How does a nanobody grip a surface that is part grease and part charge? The site on this target, a DUF6471 domain-containing protein from Chitinibacteraceae, is a stretch of helix and its neighbouring loops, where hydrophobic side chains lie among charged ones and backbone groups. A binder has to cover the former while finding partners for the polar groups it buries.

The target sequence: MEEPQESVNNEKKKQRQIAEDWEQHAKRILKAELVLSGMTYQVLANKLADMGIKDSPTAIANRISRGKFSFAFFLQCMAAMEVAEIQLKENRLSGPYSALSGLR

The starting nanobody: QVQLVESGGGLVQAGGSLRLSCAASGITGILANMAWYRQDPGKQRALVARIFYYGRTDYDDSVKGRFTISRDNAKNTVHLQMNSLKPEDTAVYYCNAIRASDGKEYWGQGTQVTVSS

In silico complex, binder last:
């Protein structure tokens, strides 16, 4: 008898929530740099295309919005924006890694 | 309390130069961009130049090559170097800033630039 099925389900749910929280964190970091650079998704897509990374602005926006992008993709975006350094702490924008009002 | 304070305006002869400065104080958070606008009598304010946090700039076509915008992120200051001034550049110039976190917009009180022929 598998005792306690509810405890196993609760642990899986907790692990999924932790993963989602980190995905939102990654999304917020990348979006913050877009706002500070003054980039739209169209401009970012154009710059990535110049680097040989071809994807539509909509596909790039969706990829960023999910927060599951690879670190390699993150580095490609930083290179496209010419950002050499990022800060991971709360002092970058209002509060810890808040969503940016300029990017929907 | 946020304040934007302009300086550097005045009277100059055509062909001359001026450097406008604006200091922002009382800021919580980061200014996503800072800008200079101008206002002619009876008209709405018009963008002259804008600079984003990492240095990307936008200029009105009429000032490209003559004006240079710059900012110091540590001091929250923005400058407009105005070269080869023309009588048509005569206006009240306003400093503007946008807070990154919420898009809140801030304005200075304006500084008069007068270019005589």
């Amino acid at each position: 008898m598998e005792e306690p099925q509810e405890s196993v389900n609760n642990e899986k749910k907790k692990q999924r929530q932790i993963a989602e929280d980190w995905e939102q964190h990654a999304k917020r970091i990348l979006k913050a740099e877009l706002v500070l650079s003054g980039m739209t998704y169209q401009v970012l897509a154009n710059k990535l295309a110049d680097m040989g990374i071809k994807d539509s602005p909509t596909a790039i926006a969706n990829r960023i919005s999910r927060g599951k992008f690879s670190f390699a993709f993150f580095l490609q975006c930083m290179a496209a924006m010419e950002v050499a350094e990022i800060q991971l702490k709360e002092n970058r924008l209002s509060g810890p890694y808040s969503a940016l009002s300029g990017l929907r | 309390q946020v304040q934007l304070v302009e300086s550097g305006g005045g009277l100059v002869q055509a062909g001359g130069s001026l450097r406008l400065s604006c200091a922002a104080s009382g800021i919580t958070g980061i200014l996503a961009n800072m800008a200079w606008y101008r206002q002619d009598p009876g008209k709405q304010r018009a963008l002259v130049a804008r600079i984003f946090y990492y240095g990307r700039t936008d200029y009105d076509d009429s000032v490209k090559g003559r004006f240079t915008i710059s900012r110091d992120n540590a001091k929250n200051t923005v400058h407009l170097q105005m070269n080869s001034l023309k009588p048509e550049d005569t206006a009240v110039y306003y400093c503007n800033a946008i807070r990154a976190s919420d898009g809140k917009e801030y304005w200075g009180q304006g500084t008069q630039v007068t270019v005589s022929s």

All structures and changes in binding here come from a computer model's assessment of predicted interfaces, not from measurement. Numbering runs sequentially along each chain, without an antibody scheme. Each variant is built on, and compared with, the best design so far, called the template.

In the starting design, the binder's CDR2 loop lies against target L36, S37 and G38, with its Y54 hydrogen-bonded to target E33 and R92. Binder I30, in CDR1, also rests against R92.

## Serine at 52

What does F52S do in CDR2? Predicted binding is reduced. The phenylalanine lies over target S37 and G38, while the serine variant cannot be placed reliably. Glycine has no side chain, so a flat ring can approach closely, and serine is probably too small to cover this patch.

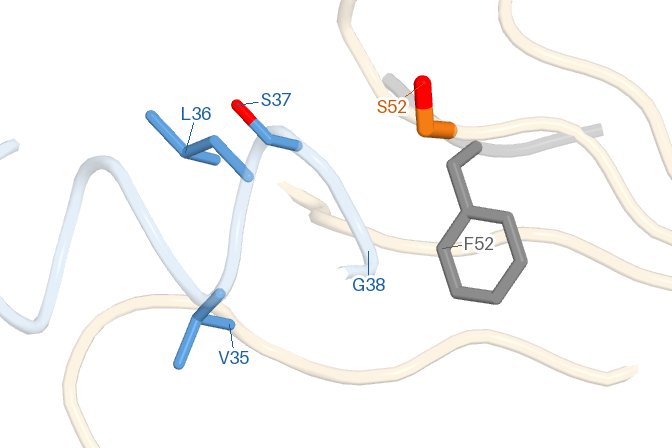
F52S beside target V35, L36, S37 and G38, with the old side chain gray, the new one orange and the target's residues blue. Only one of the repeated predictions is pictured each time, with dashes for its possible hydrogen bonds; a bond that most other predictions lack is treated as absent in the text.

## Two larger side chains in CDR3

How does A100L/S101Q fare? It ranks higher and becomes the template. The binder's alanine only grazes the target, whereas leucine settles against target A32, V35, L36 and L100. Binder position 101 makes marginal contact before and after. Burying hydrophobic surface is the likely benefit, although the changes are not tested separately.

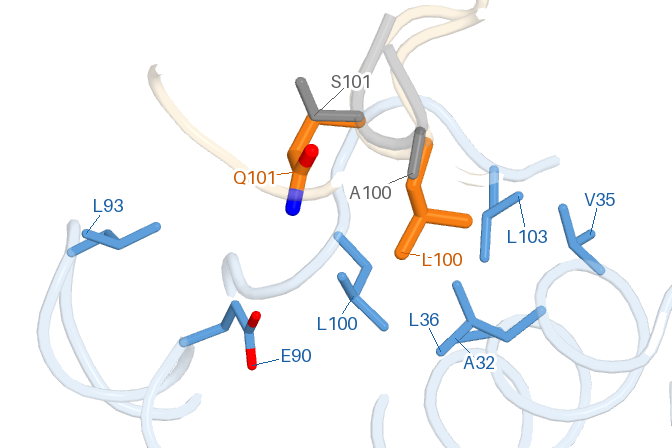
A100L/S101Q with target A32, V35, L36, E90, L93, L100 and L103.

## Glycine at 100

What if L100G removes that binder side chain? Computed binding goes down, and the pose becomes uncertain. Glycine presumably leaves the hydrophobic patch uncovered and loosens the loop, which supports a role for the leucine.

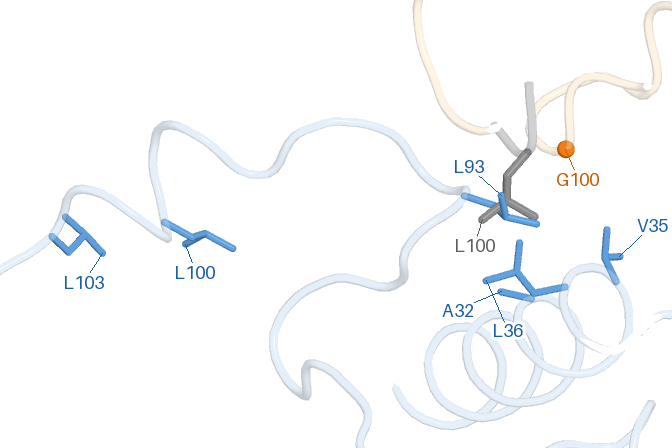
L100G with target A32, V35, L36, L93, L100 and L103.

## A longer acid at 58

Does D58E, in CDR2, matter? The variant is predicted to bind more tightly and is the new template. It keeps the charge and adds one carbon, but neither residue touches the target consistently, so the contacts do not explain the gain.

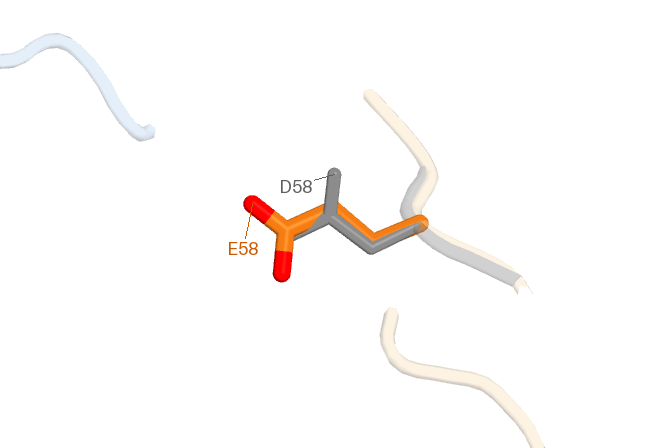
D58E, with the old binder laid onto the new pose and no target residue close enough to draw.

## Aromatic swaps and a threonine

What comes of F52Y/Y53W/R99T? Predicted binding is sharply reduced, with no dependable pose. In the template, binder F52 covers target S37 and G38, Y53 sits against target L36, and R99 only brushes target A99. The larger aromatics may crowd a close fit, but any of the three changes could be responsible.

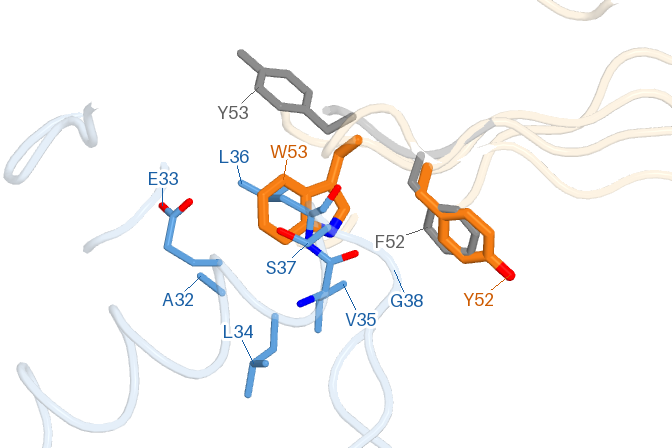
Y53W and F52Y laid onto the earlier design's pose, with target residues A32 through G38.

## Serine at 102

How does CDR3 respond to D102S? The variant ranks lower. The aspartate residue has a backbone hydrogen bond with target S98, while serine has no lasting contact here. Serine offers the same backbone groups, so the effect may be indirect, through the loop's position.

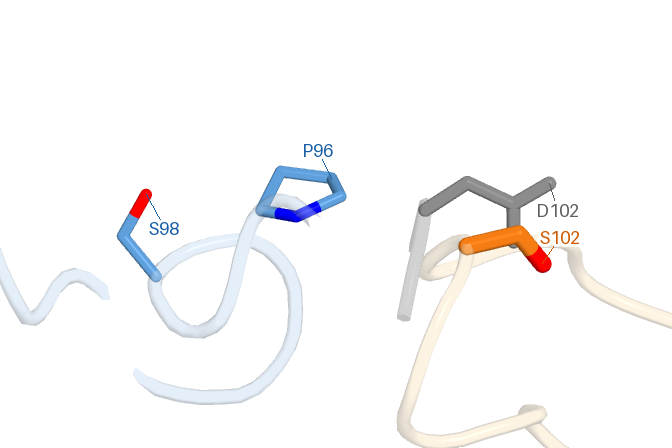
D102S with target P96 and S98.

## Reshaping CDR1

What happens with G29L/I30T/A32Y? Computed binding falls steeply, and the model cannot settle on a pose. In the template, binder G29 has no steady partner, I30 leans on target R92, and A32 skims target V35 and L36. Threonine offers less hydrophobic surface, and the other changes add bulk that may distort the loop; their effects cannot be separated.

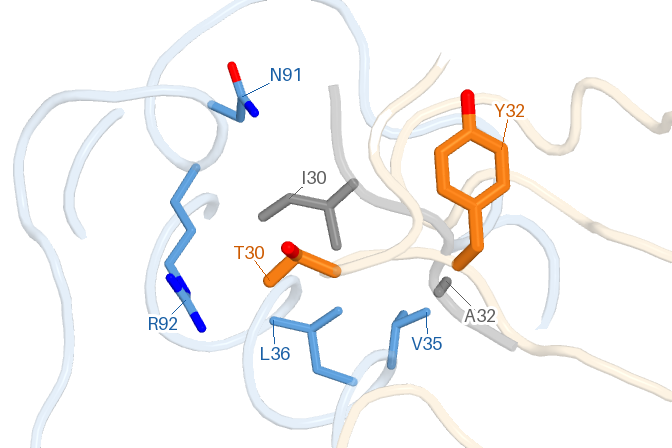
I30T and A32Y laid onto the earlier design's pose, with target V35, L36, N91 and R92.

## Changes in CDR1 and CDR3

And I30Q/D102L/G103R? This combination is predicted to be strongly deleterious, leaving the binder's position unclear. It alters the residues that meet target R92 and S98, and puts a long, charged side chain where glycine lightly touches target S98 and A99. Lost packing or crowding could each contribute.

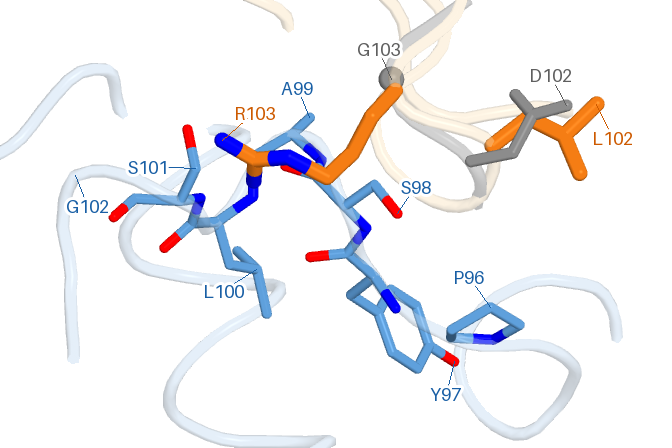
G103R and D102L laid onto the earlier design's pose, with target residues P96 through G102.

## Aliphatic residues and a charge reversal

Where does I30L/Y53I/R99E land? It ranks far lower, without a trustworthy pose. Leucine reshapes the side chain facing target R92, isoleucine removes the ring beside target L36, and glutamate reverses a charge near target A99. Staying hydrophobic may not be enough at binder positions 30 and 53, though the charge reversal could also explain the loss.

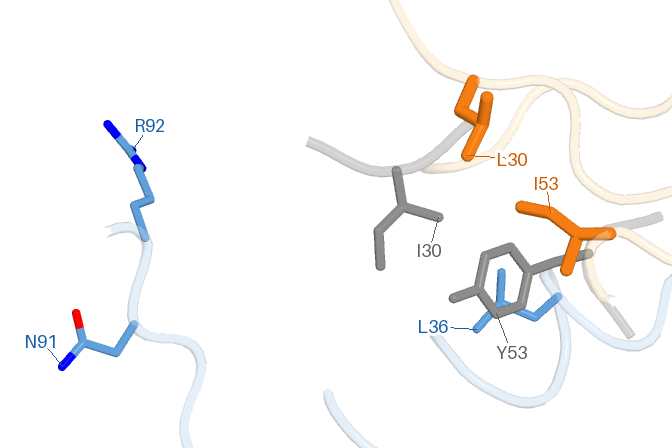
Y53I and I30L with target L36, N91 and R92.

## Proline and glycine

What is the effect of A32P/L100G? The variant is predicted to bind more weakly, and its pose is unresolved. It gives up the leucine that now contacts target A32, V35, L36 and Y97. Because L100G alone was already unfavorable, this says little about proline near target V35 and L36.

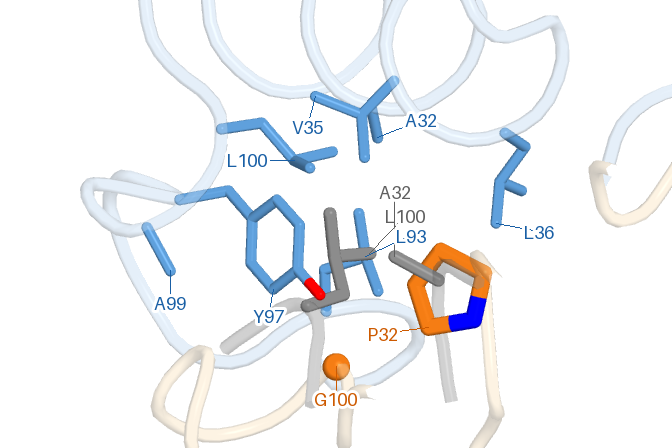
L100G and A32P with target A32, V35, L36, L93, Y97, A99 and L100.

## Asparagine at 56

What does R56N change in CDR2? Predicted binding is essentially unchanged, and the template stays. Arginine hydrogen-bonds to the backbone of target G38, while the shorter asparagine bonds to that of S37. One bond apparently substitutes for the other, with no need for the charge.

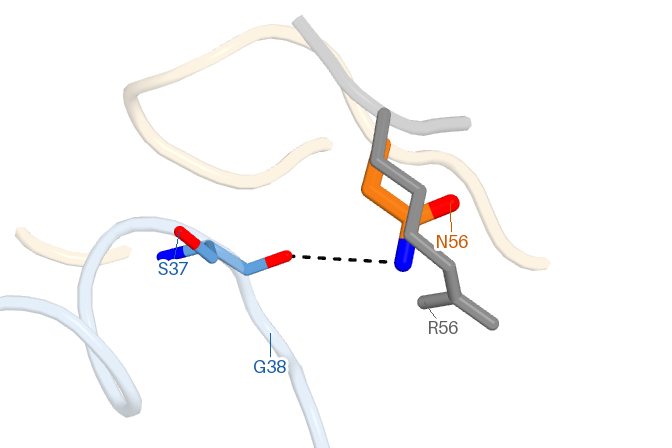
R56N with target S37 and G38.

## Arginine at 54, with two earlier changes

How does Y54R/R56N/D102S compare? Predicted binding is improved, and all three changes enter the template. Arginine turns the tyrosine's hydrogen bond with target E33 into a salt bridge and adds a hydrogen bond to the backbone of target E85. It keeps the backbone bond to L36 and the packing against L36, S37 and V83, as its long carbon stem can stand in for a ring.

Binder N56 again bonds to target S37, and this time S102 retains the backbone bond with target S98. Since R56N alone was neutral and D102S alone unfavorable, Y54R is the likeliest source of the gain, though it is never tested by itself.

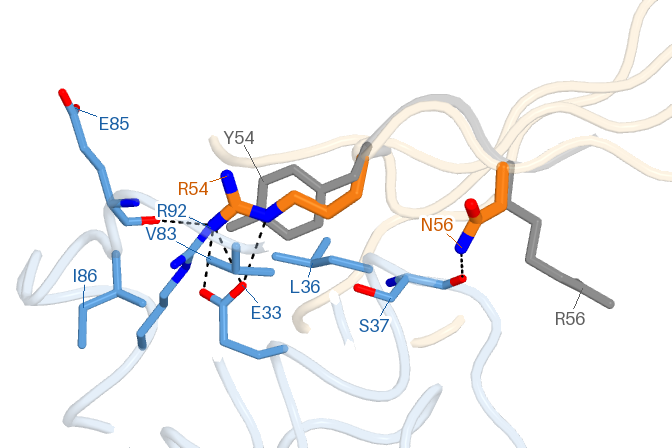
Y54R and R56N with target E33, L36, S37, V83, E85, I86 and R92.

## Proline at 52, threonine at 99

What follows from F52P/R99T? Computed binding goes down markedly, and no convincing pose emerges. Proline takes the aromatic ring away from target S37 and G38 and constrains the backbone, while threonine replaces an arginine that scarcely reaches target A99. The result agrees with F52S, but R99T may share the blame.

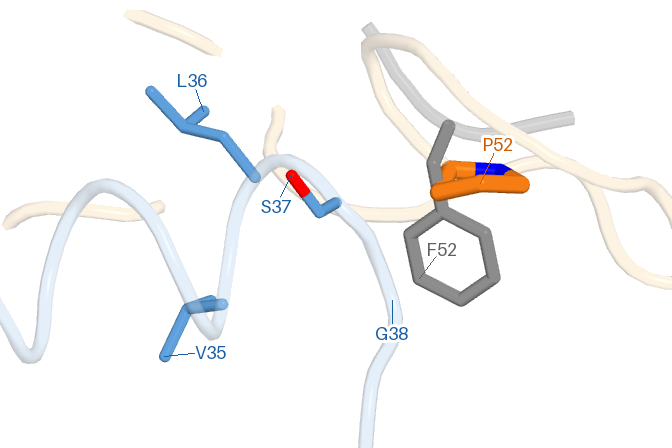
F52P with target V35, L36, S37 and G38.

## Proline at 104

What about K104P in CDR3? It is predicted to be beneficial and is carried forward. Neither residue makes a persistent target contact. Proline might stiffen the loop in a useful shape, but the contacts offer no explanation.

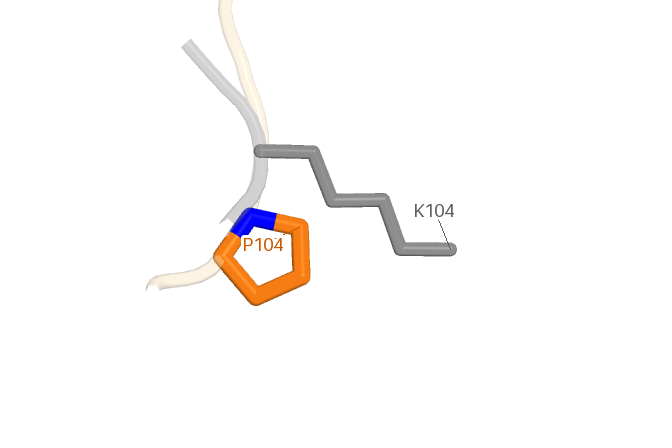
K104P, with no target residue close enough to draw.

## Glutamate, proline and methionine

How does I30E/A32P/S102M turn out? It ranks far below the template and cannot be positioned with confidence. Glutamate could in principle pair with target R92, but it replaces the isoleucine resting there. Proline may bend CDR1 near target V35 and L36, and methionine adds bulk where serine now just grazes target P96, Y97 and S98. No single cause stands out.

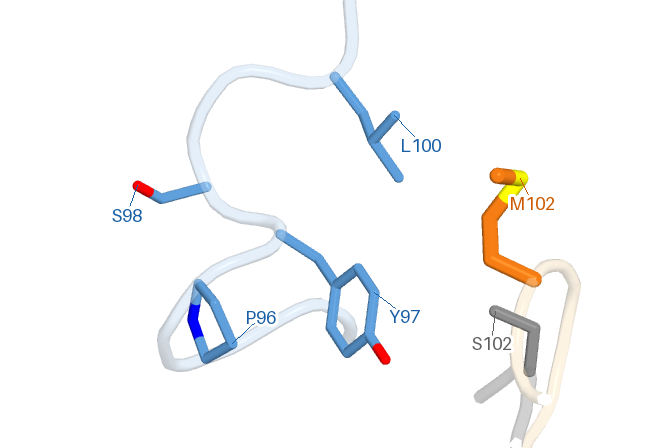
S102M with target P96, Y97, S98 and L100.

## Glutamine at 53

What does Y53Q do alone? Predicted binding is greatly reduced, and the pose is no longer well defined. The tyrosine both lies against target L36 and forms a backbone-to-backbone hydrogen bond with it. Glutamine has the same backbone, so the ring probably helps hold that bond in place. The earlier variants carrying tryptophan or isoleucine here also fared poorly.

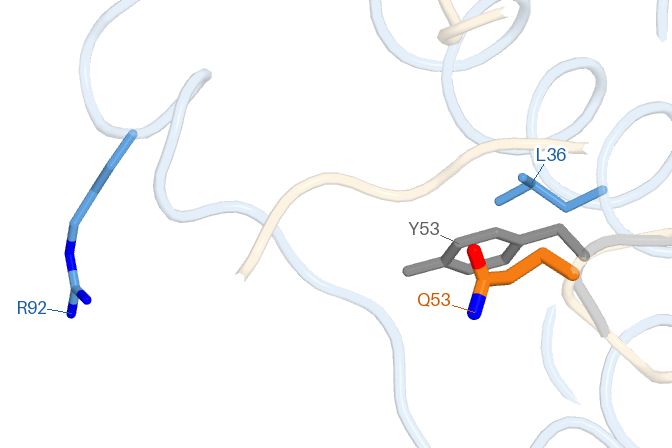
Y53Q with target L36 and R92.

## What the target asks for

The best design carries Y54R/R56N/D58E/A100L/S101Q/D102S/K104P. It ranks far higher than the start, and its predicted interface is of moderate confidence.

Its sequence: QVQLVESGGGLVQAGGSLRLSCAASGITGILANMAWYRQDPGKQRALVARIFYRGNTEYDDSVKGRFTISRDNAKNTVHLQMNSLKPEDTAVYYCNAIRLQSGPEYWGQGTQVTVSS

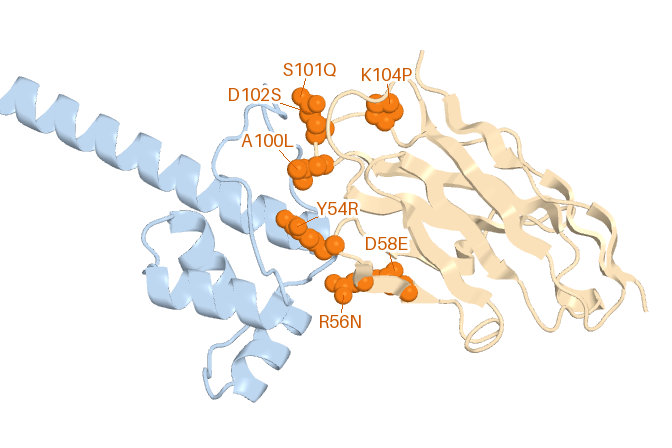
The whole final complex, with the target pale blue, the binder pale orange and the side chains that differ from the start as orange spheres.

The predictions favor a binder that surrounds target L36. In CDR2, that means phenylalanine at 52 over target S37 and G38, tyrosine at 53 against L36, and backbone hydrogen bonds to L36 from positions 53 and 54. Arginine appears to suit 54, pairing with target E33 while covering nonpolar surface. Position 56 accepts arginine or asparagine as a partner for the target's backbone.

In CDR3, they favor a hydrophobic side chain such as leucine at 100, against target A32, V35, L36 and Y97. Binder E58 and P104 also help, without steady contacts. Isoleucine at 30, against target R92, is worth keeping, although it was only ever replaced alongside other residues, as was binder R99. The clearest things to avoid are shrinking the binder's side chains at 52 or 100 and trading the ring at 53 for a flexible polar group.